Designing a nanobody against a nuclear transport factor 2 family protein

The target is a Bacteroidota protein of the nuclear transport factor 2 family. The site is mostly helical, with a short stretch of strand and adjoining loops.

Target sequence: MKKMAVVAFMLCCLCSFAQKDVKGDLKTVSNIMSAQSLAWNNGDLRGFMSFYWNSDSLKFIGSKGITYGWQKTLDNYIKGYPDKAAMGILKFTILSSEQLSKTSIYIIGKWELDKEKPVGGHFTLLWKKIDNKWVIIADHTS

Starting nanobody sequence: DVQLVESGGGLVQPGGSLRLSCAASESTFSKNTMAWYRQGPGEQRELVAVIFSSGSTYYADSVKGRFTISRDNAKNMVYLLMSNLRPEDTAVYYCNRIDYTPWGQGTQVTVSS

Residues are numbered sequentially along each chain, not by an antibody scheme. The target's helices supply nonpolar residues such as I32, A35, L38, A39 and F51, the strand supplies K133 and W134, and the loops supply D44 and N132. The binder has three variable loops, CDR1 to CDR3, on a supporting framework.

All structures here are computed rather than measured, so read every effect on binding as a prediction. Each variant is built on, and compared with, the template, meaning the best design so far. Replacements are always in the binder.

1. I98->L changes a CDR3 isoleucine that rests against target N31 and F51. With this replacement, the binder is predicted to bind about as tightly, and the template stays. The pose shifts, and leucine meets target I32 and F51. A nonpolar side chain of equal size probably suits this patch similarly well.

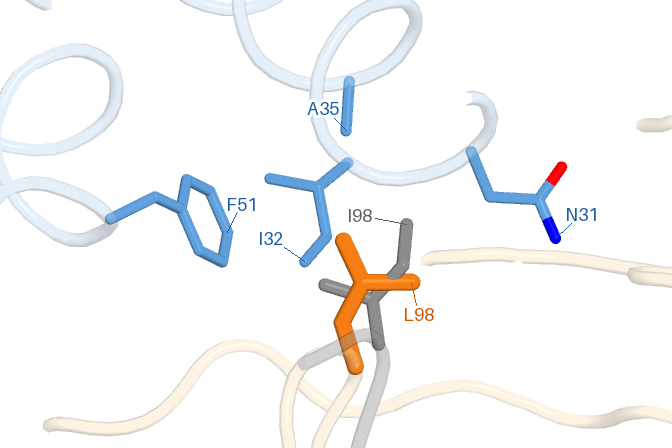
I98->L is shown near target N31, I32, A35 and F51, with the old side chain gray, the new one orange and target residues blue. In every panel, a dashed line is a polar contact in that particular model; the description keeps to bonds found in a majority of the models.

2. D99->F replaces a CDR3 aspartate that lies against target I32, F51 and K133 and shares a backbone-to-backbone hydrogen bond with W134. Grafting it onto the template loosens the predicted grip, so it is dropped. The variant cannot be placed reliably on the target. The ring's bulk or the loss of negative charge near K133 may be responsible.

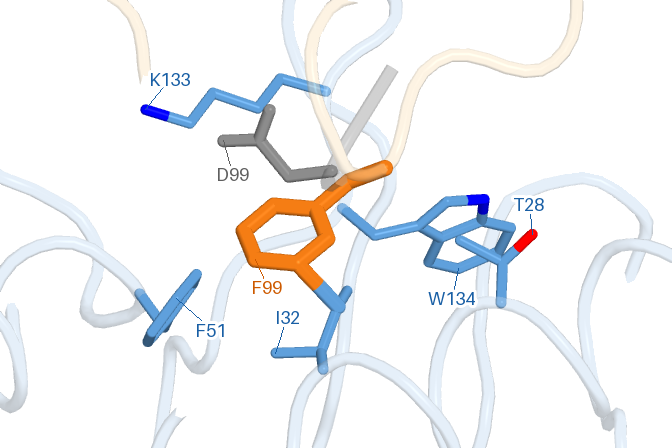
D99->F is shown with target T28, I32, F51, K133 and W134.

3. D99->L puts leucine in place of the same aspartate, beside target I32, F51, K133 and W134. Introduced into the binder, it lowers the computed affinity and is not kept. Again no dependable pose emerges. Leucine is smaller than phenylalanine but also uncharged, which suggests that the trouble goes beyond an oversized ring.

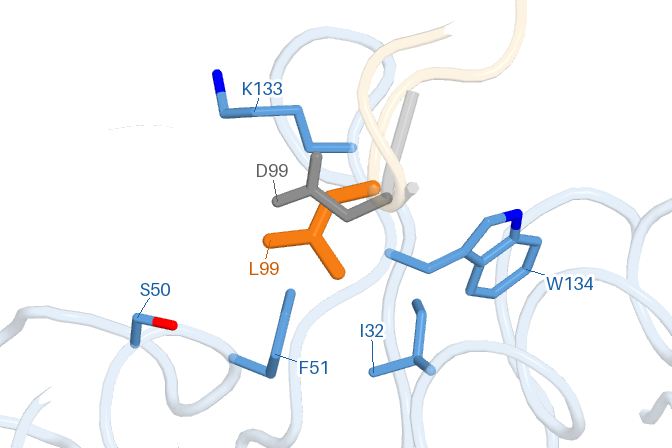
The D99->L variant is laid onto the earlier design's pose, near target I32, F51, K133 and W134.

4. T57->A trims a CDR2 threonine that has no consistent contact with the target. This variant is modelled as a stronger binder and becomes the template. Alanine makes no regular contact either, and binder I98 loses its contact with target N31. The contacts do not explain the gain, though an indirect effect on loop shape is possible.

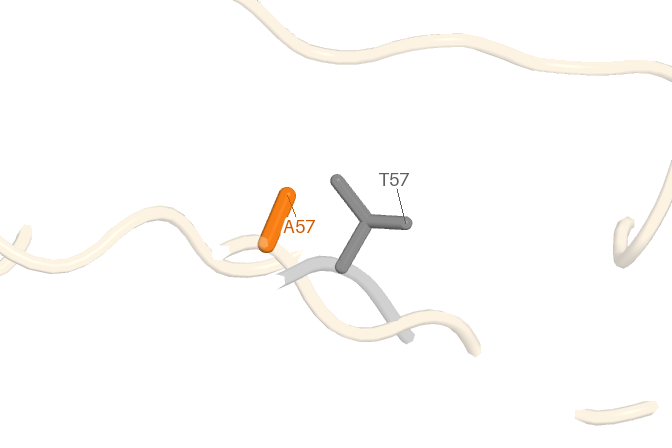
T57->A is shown with no target residue close enough to draw.

5. R97->W exchanges a CDR3 arginine that leans on target K133. For this variant, the predicted strength of binding holds roughly level, and arginine stays. Tryptophan finds no lasting partner on the target, so the contact between the two positively charged residues probably contributes little.

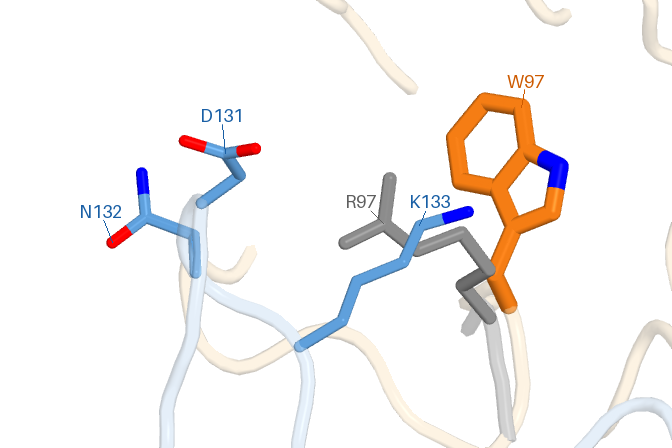
R97->W is shown beside target D131, N132 and K133.

6. T101->E alters a CDR3 threonine that only brushes target D25, T28, K129, N132 and W134. With glutamate here, the binder is expected to bind about as tightly, and the template is unchanged. E101 rests on target G24, and binder I98 regains target N31. The added contacts may be offset by bringing a negative charge near target D25.

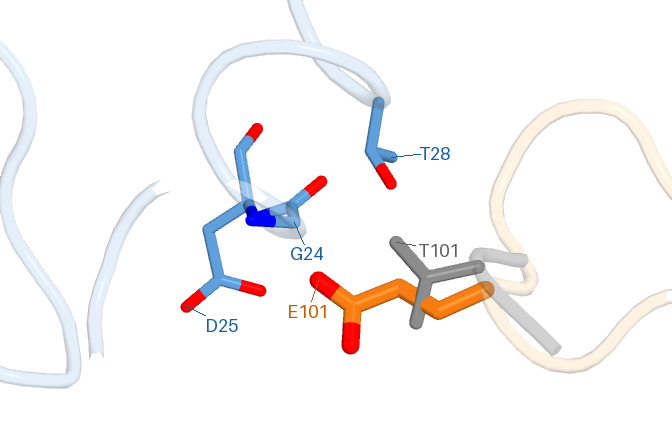
T101->E is shown near target G24, D25 and T28, with the old binder laid onto the new pose.

7. D99->L now enters the template carrying A57, where the aspartate contacts target I32 and K133 and keeps its backbone bond to W134. The replacement greatly loosens the modelled grip and is discarded. No trustworthy pose results. In both backgrounds, a nonpolar side chain seems a poor substitute for a short acidic one.

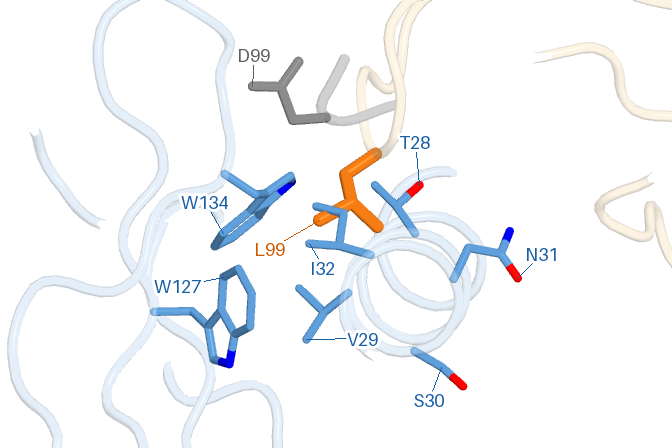
The D99->L variant is laid onto the earlier design's pose, near target T28, N31, I32, W127 and W134.

8. F52->T removes a CDR2 ring that covers target A39, G47 and F51. It gives a sharply reduced predicted affinity, so phenylalanine stays. The variant's position on the target is uncertain. Small residues such as alanine and glycine leave room for a broad ring to approach a helix, and threonine is probably too short and polar to fill that space.

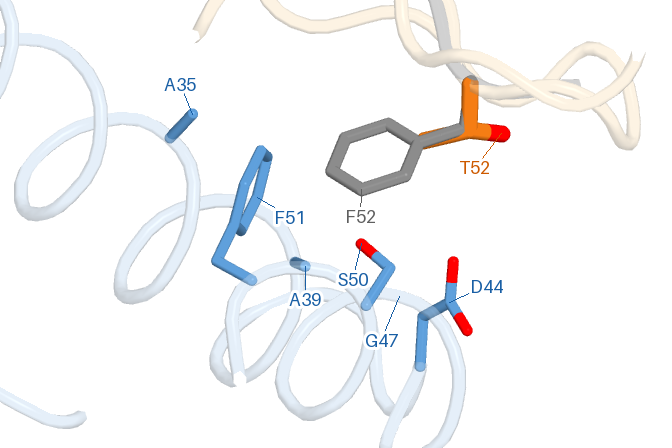
The F52->T variant is laid onto the earlier design's pose, near target A39, G47 and F51.

9. N32->A shortens a CDR1 asparagine that grazes target K133. Modelled in the complex, this variant is much the same as a binder and is not adopted. Alanine has no persistent target contact, suggesting that the glancing touch matters little in this template.

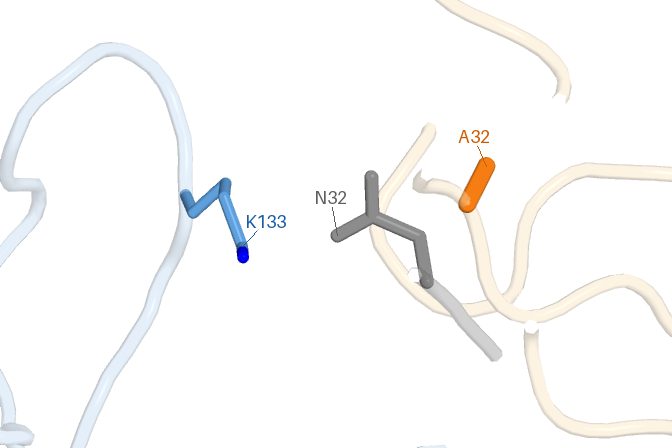
N32->A is shown beside target K133.

10. K31->N + I98->V changes a CDR1 lysine with no regular target contact and the isoleucine lying against target I32, A35 and F51. The predicted strength of binding grows greatly, and this variant becomes the template. V98 keeps the same partners, binder N31 lightly touches target K133, and binder T101 gains a hydrogen bond to target T28. Removing lysine may ease repulsion from K133, or the smaller valine may let CDR3 settle better. Neither replacement is tested alone, so the credit belongs to the pair.

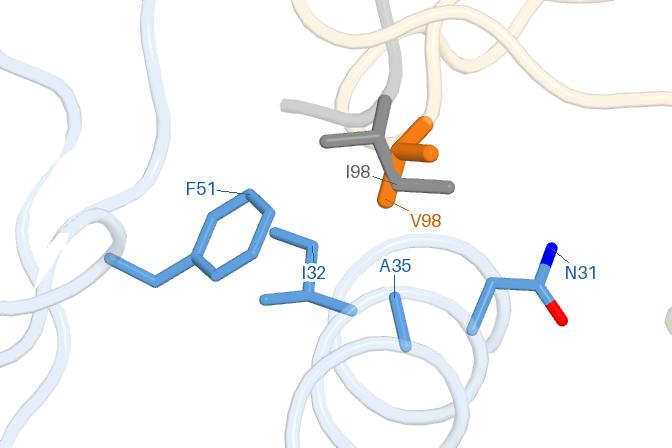
I98->V is shown with target N31, I32, A35 and F51.

11. Y58->P replaces a CDR2 tyrosine that lies across target L38, A39, N42 and D44 and hydrogen-bonds to D44. With proline, the binder is predicted to bind less tightly, so tyrosine stays. P58 still meets L38, A39 and N42, but not D44. Binder V50 gains contact with target A35, and binder S56 bonds to D44. However, binder Y37 and F52 lose target N31 and F51 respectively, and binder R97 loses its bond to the target's N132 backbone. Proline has no hydroxyl and constrains the backbone, which may explain both the local loss and the wider rearrangement.

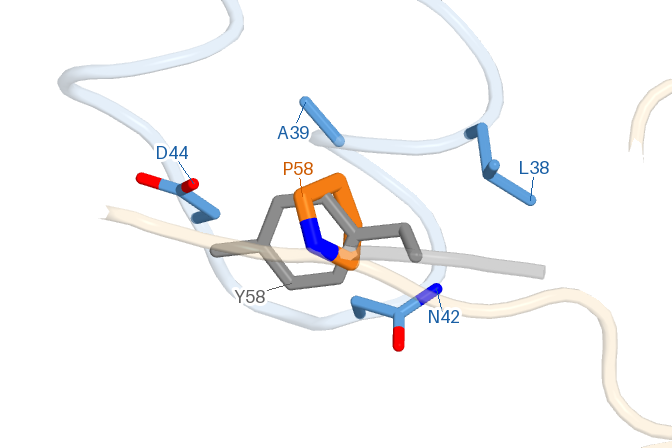
Y58->P is shown with target L38, A39, N42 and D44.

12. Y100->S shrinks a CDR3 tyrosine that only skims target T28. Grafting it onto the template weakens the computed grip, and it is dropped. Serine skims T28 too, but neighboring binder T101 loses its contact with target G24 and its hydrogen bonds to D25 and T28. The ring may therefore support the loop shape that positions T101. A residue can matter while making little contact itself.

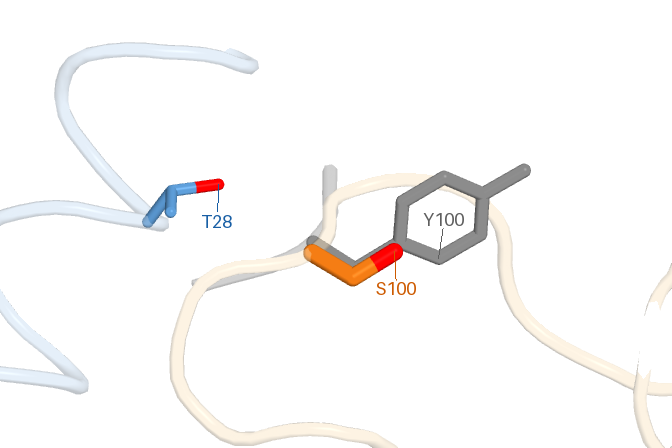
Y100->S is shown beside target T28.

13. Y58->I + T101->E replaces the tyrosine that spans target L38, A39 and N42 and bonds to D44, along with the threonine that sits on target G24 and bonds to D25 and T28. Together they severely compromise the predicted affinity, and neither is kept. I58 and E101 preserve the packing at their positions but lose the hydrogen bonds. New backbone-mediated bonds join binder N31 to target K133 and binder Y59 to target N42, while binder T33, Y37 and L47 lose target F51, N31 and S34 respectively. Removing hydroxyl donors from beside target aspartates is a plausible cause, but the two effects cannot be separated. T101->E is tolerated in variant 6, whose template lacks those threonine bonds.

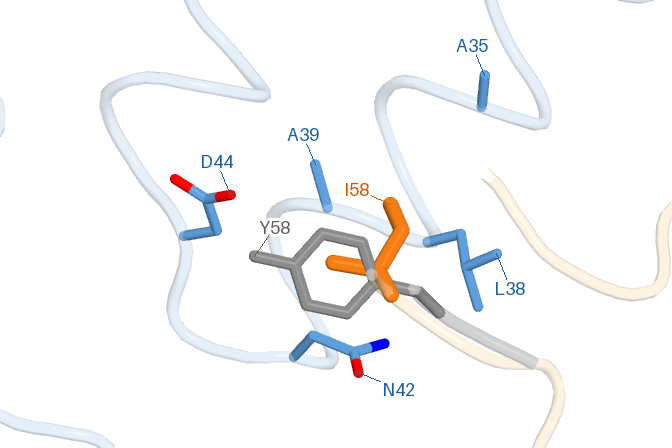
Y58->I is shown with target A35, L38, A39, N42 and D44.

14. D99->S puts a small polar residue in place of the aspartate contacting target I32 and K133. This variant is modelled as a far weaker binder and is discarded. It adopts a different pose, with serine only grazing target S50, N54 and K133. Since serine fares poorly along with leucine and phenylalanine, the missing carboxylate is a likelier common cause than excess bulk.

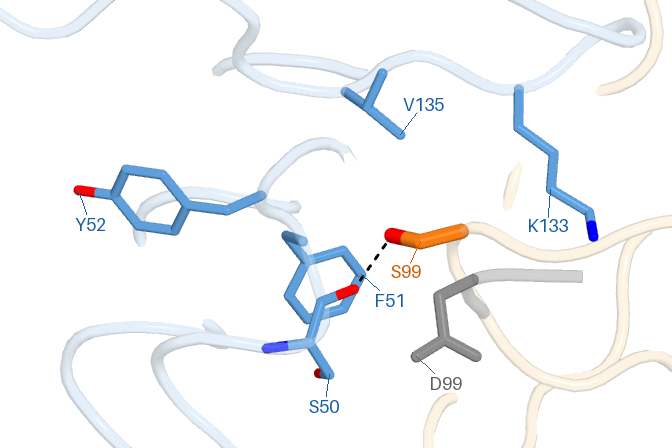
D99->S is shown near target S50, F51 and K133, with the old binder laid onto the new pose.

15. N32->Y + R97->F changes an asparagine now hydrogen-bonded to target K133 and an arginine bonded to the backbone of target N132. The expected strength of binding persists at about the same level, and the template stays. Y32 lies against K133, while F97 has no stable target contact. Ring packing along the lysine may compensate for the lost bonds, or those bonds may be worth little.

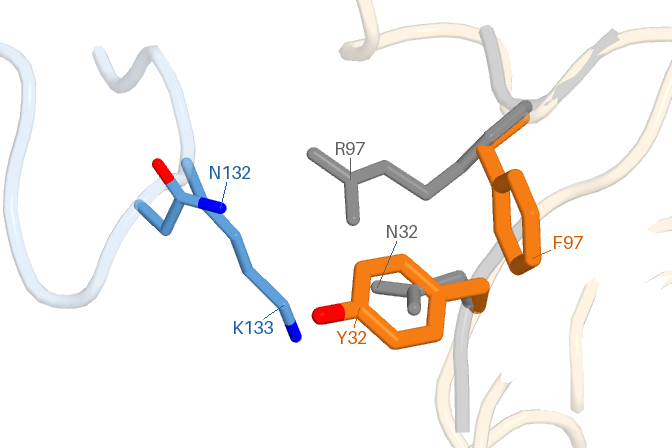
N32->Y + R97->F is shown with target N132 and K133.

16. T33->S takes a methyl group from a CDR1 threonine that rests on target F51. Introduced into the binder, it gives a much lower predicted affinity and is not kept. Serine hardly reaches F51, and binder D99 loses contact with target K133. The methyl probably fills space against the ring and may help seat the nearby CDR3.

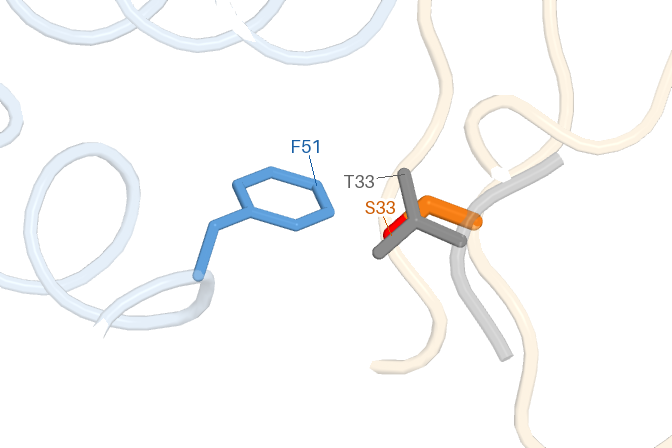
T33->S is shown beside target F51.

The best design overall is variant 10, carrying K31->N + T57->A + I98->V. It is predicted to bind far better than the starting nanobody, although confidence in its modelled interface is moderate.

Final sequence: DVQLVESGGGLVQPGGSLRLSCAASESTFSNNTMAWYRQGPGEQRELVAVIFSSGSAYYADSVKGRFTISRDNAKNMVYLLMSNLRPEDTAVYYCNRVDYTPWGQGTQVTVSS

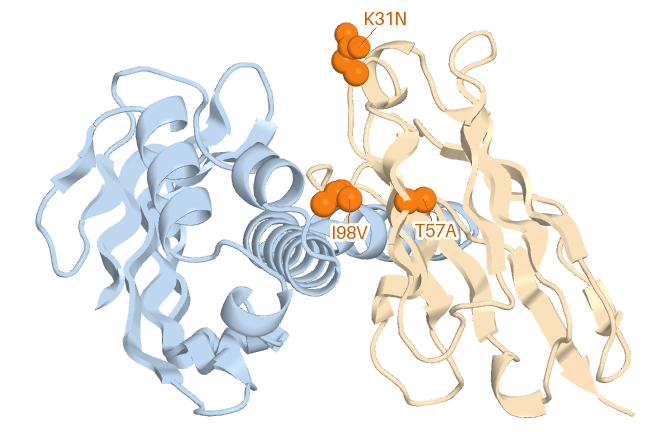
The whole final complex is shown with the target pale blue, the binder pale orange and side chains that differ from the start as orange spheres.

The predictions favor a binder that surrounds target F51 and its nonpolar neighbors with threonine at 33, an aromatic ring at 52 and an aliphatic side chain at 98. They also favor aspartate at 99 near target K133, tyrosine at 58 bonding to target D44, and tyrosine at 100, which seems to position binder T101 against target D25 and T28. Alanine at 57 is preferred, as is asparagine at 31 paired with valine at 98, while positions 32 and 97 tolerate the replacements tried. The changes to avoid, on these predictions, are removing the acid at 99, shrinking the side chains at 33, 52 or 100, and giving up the tyrosine at 58.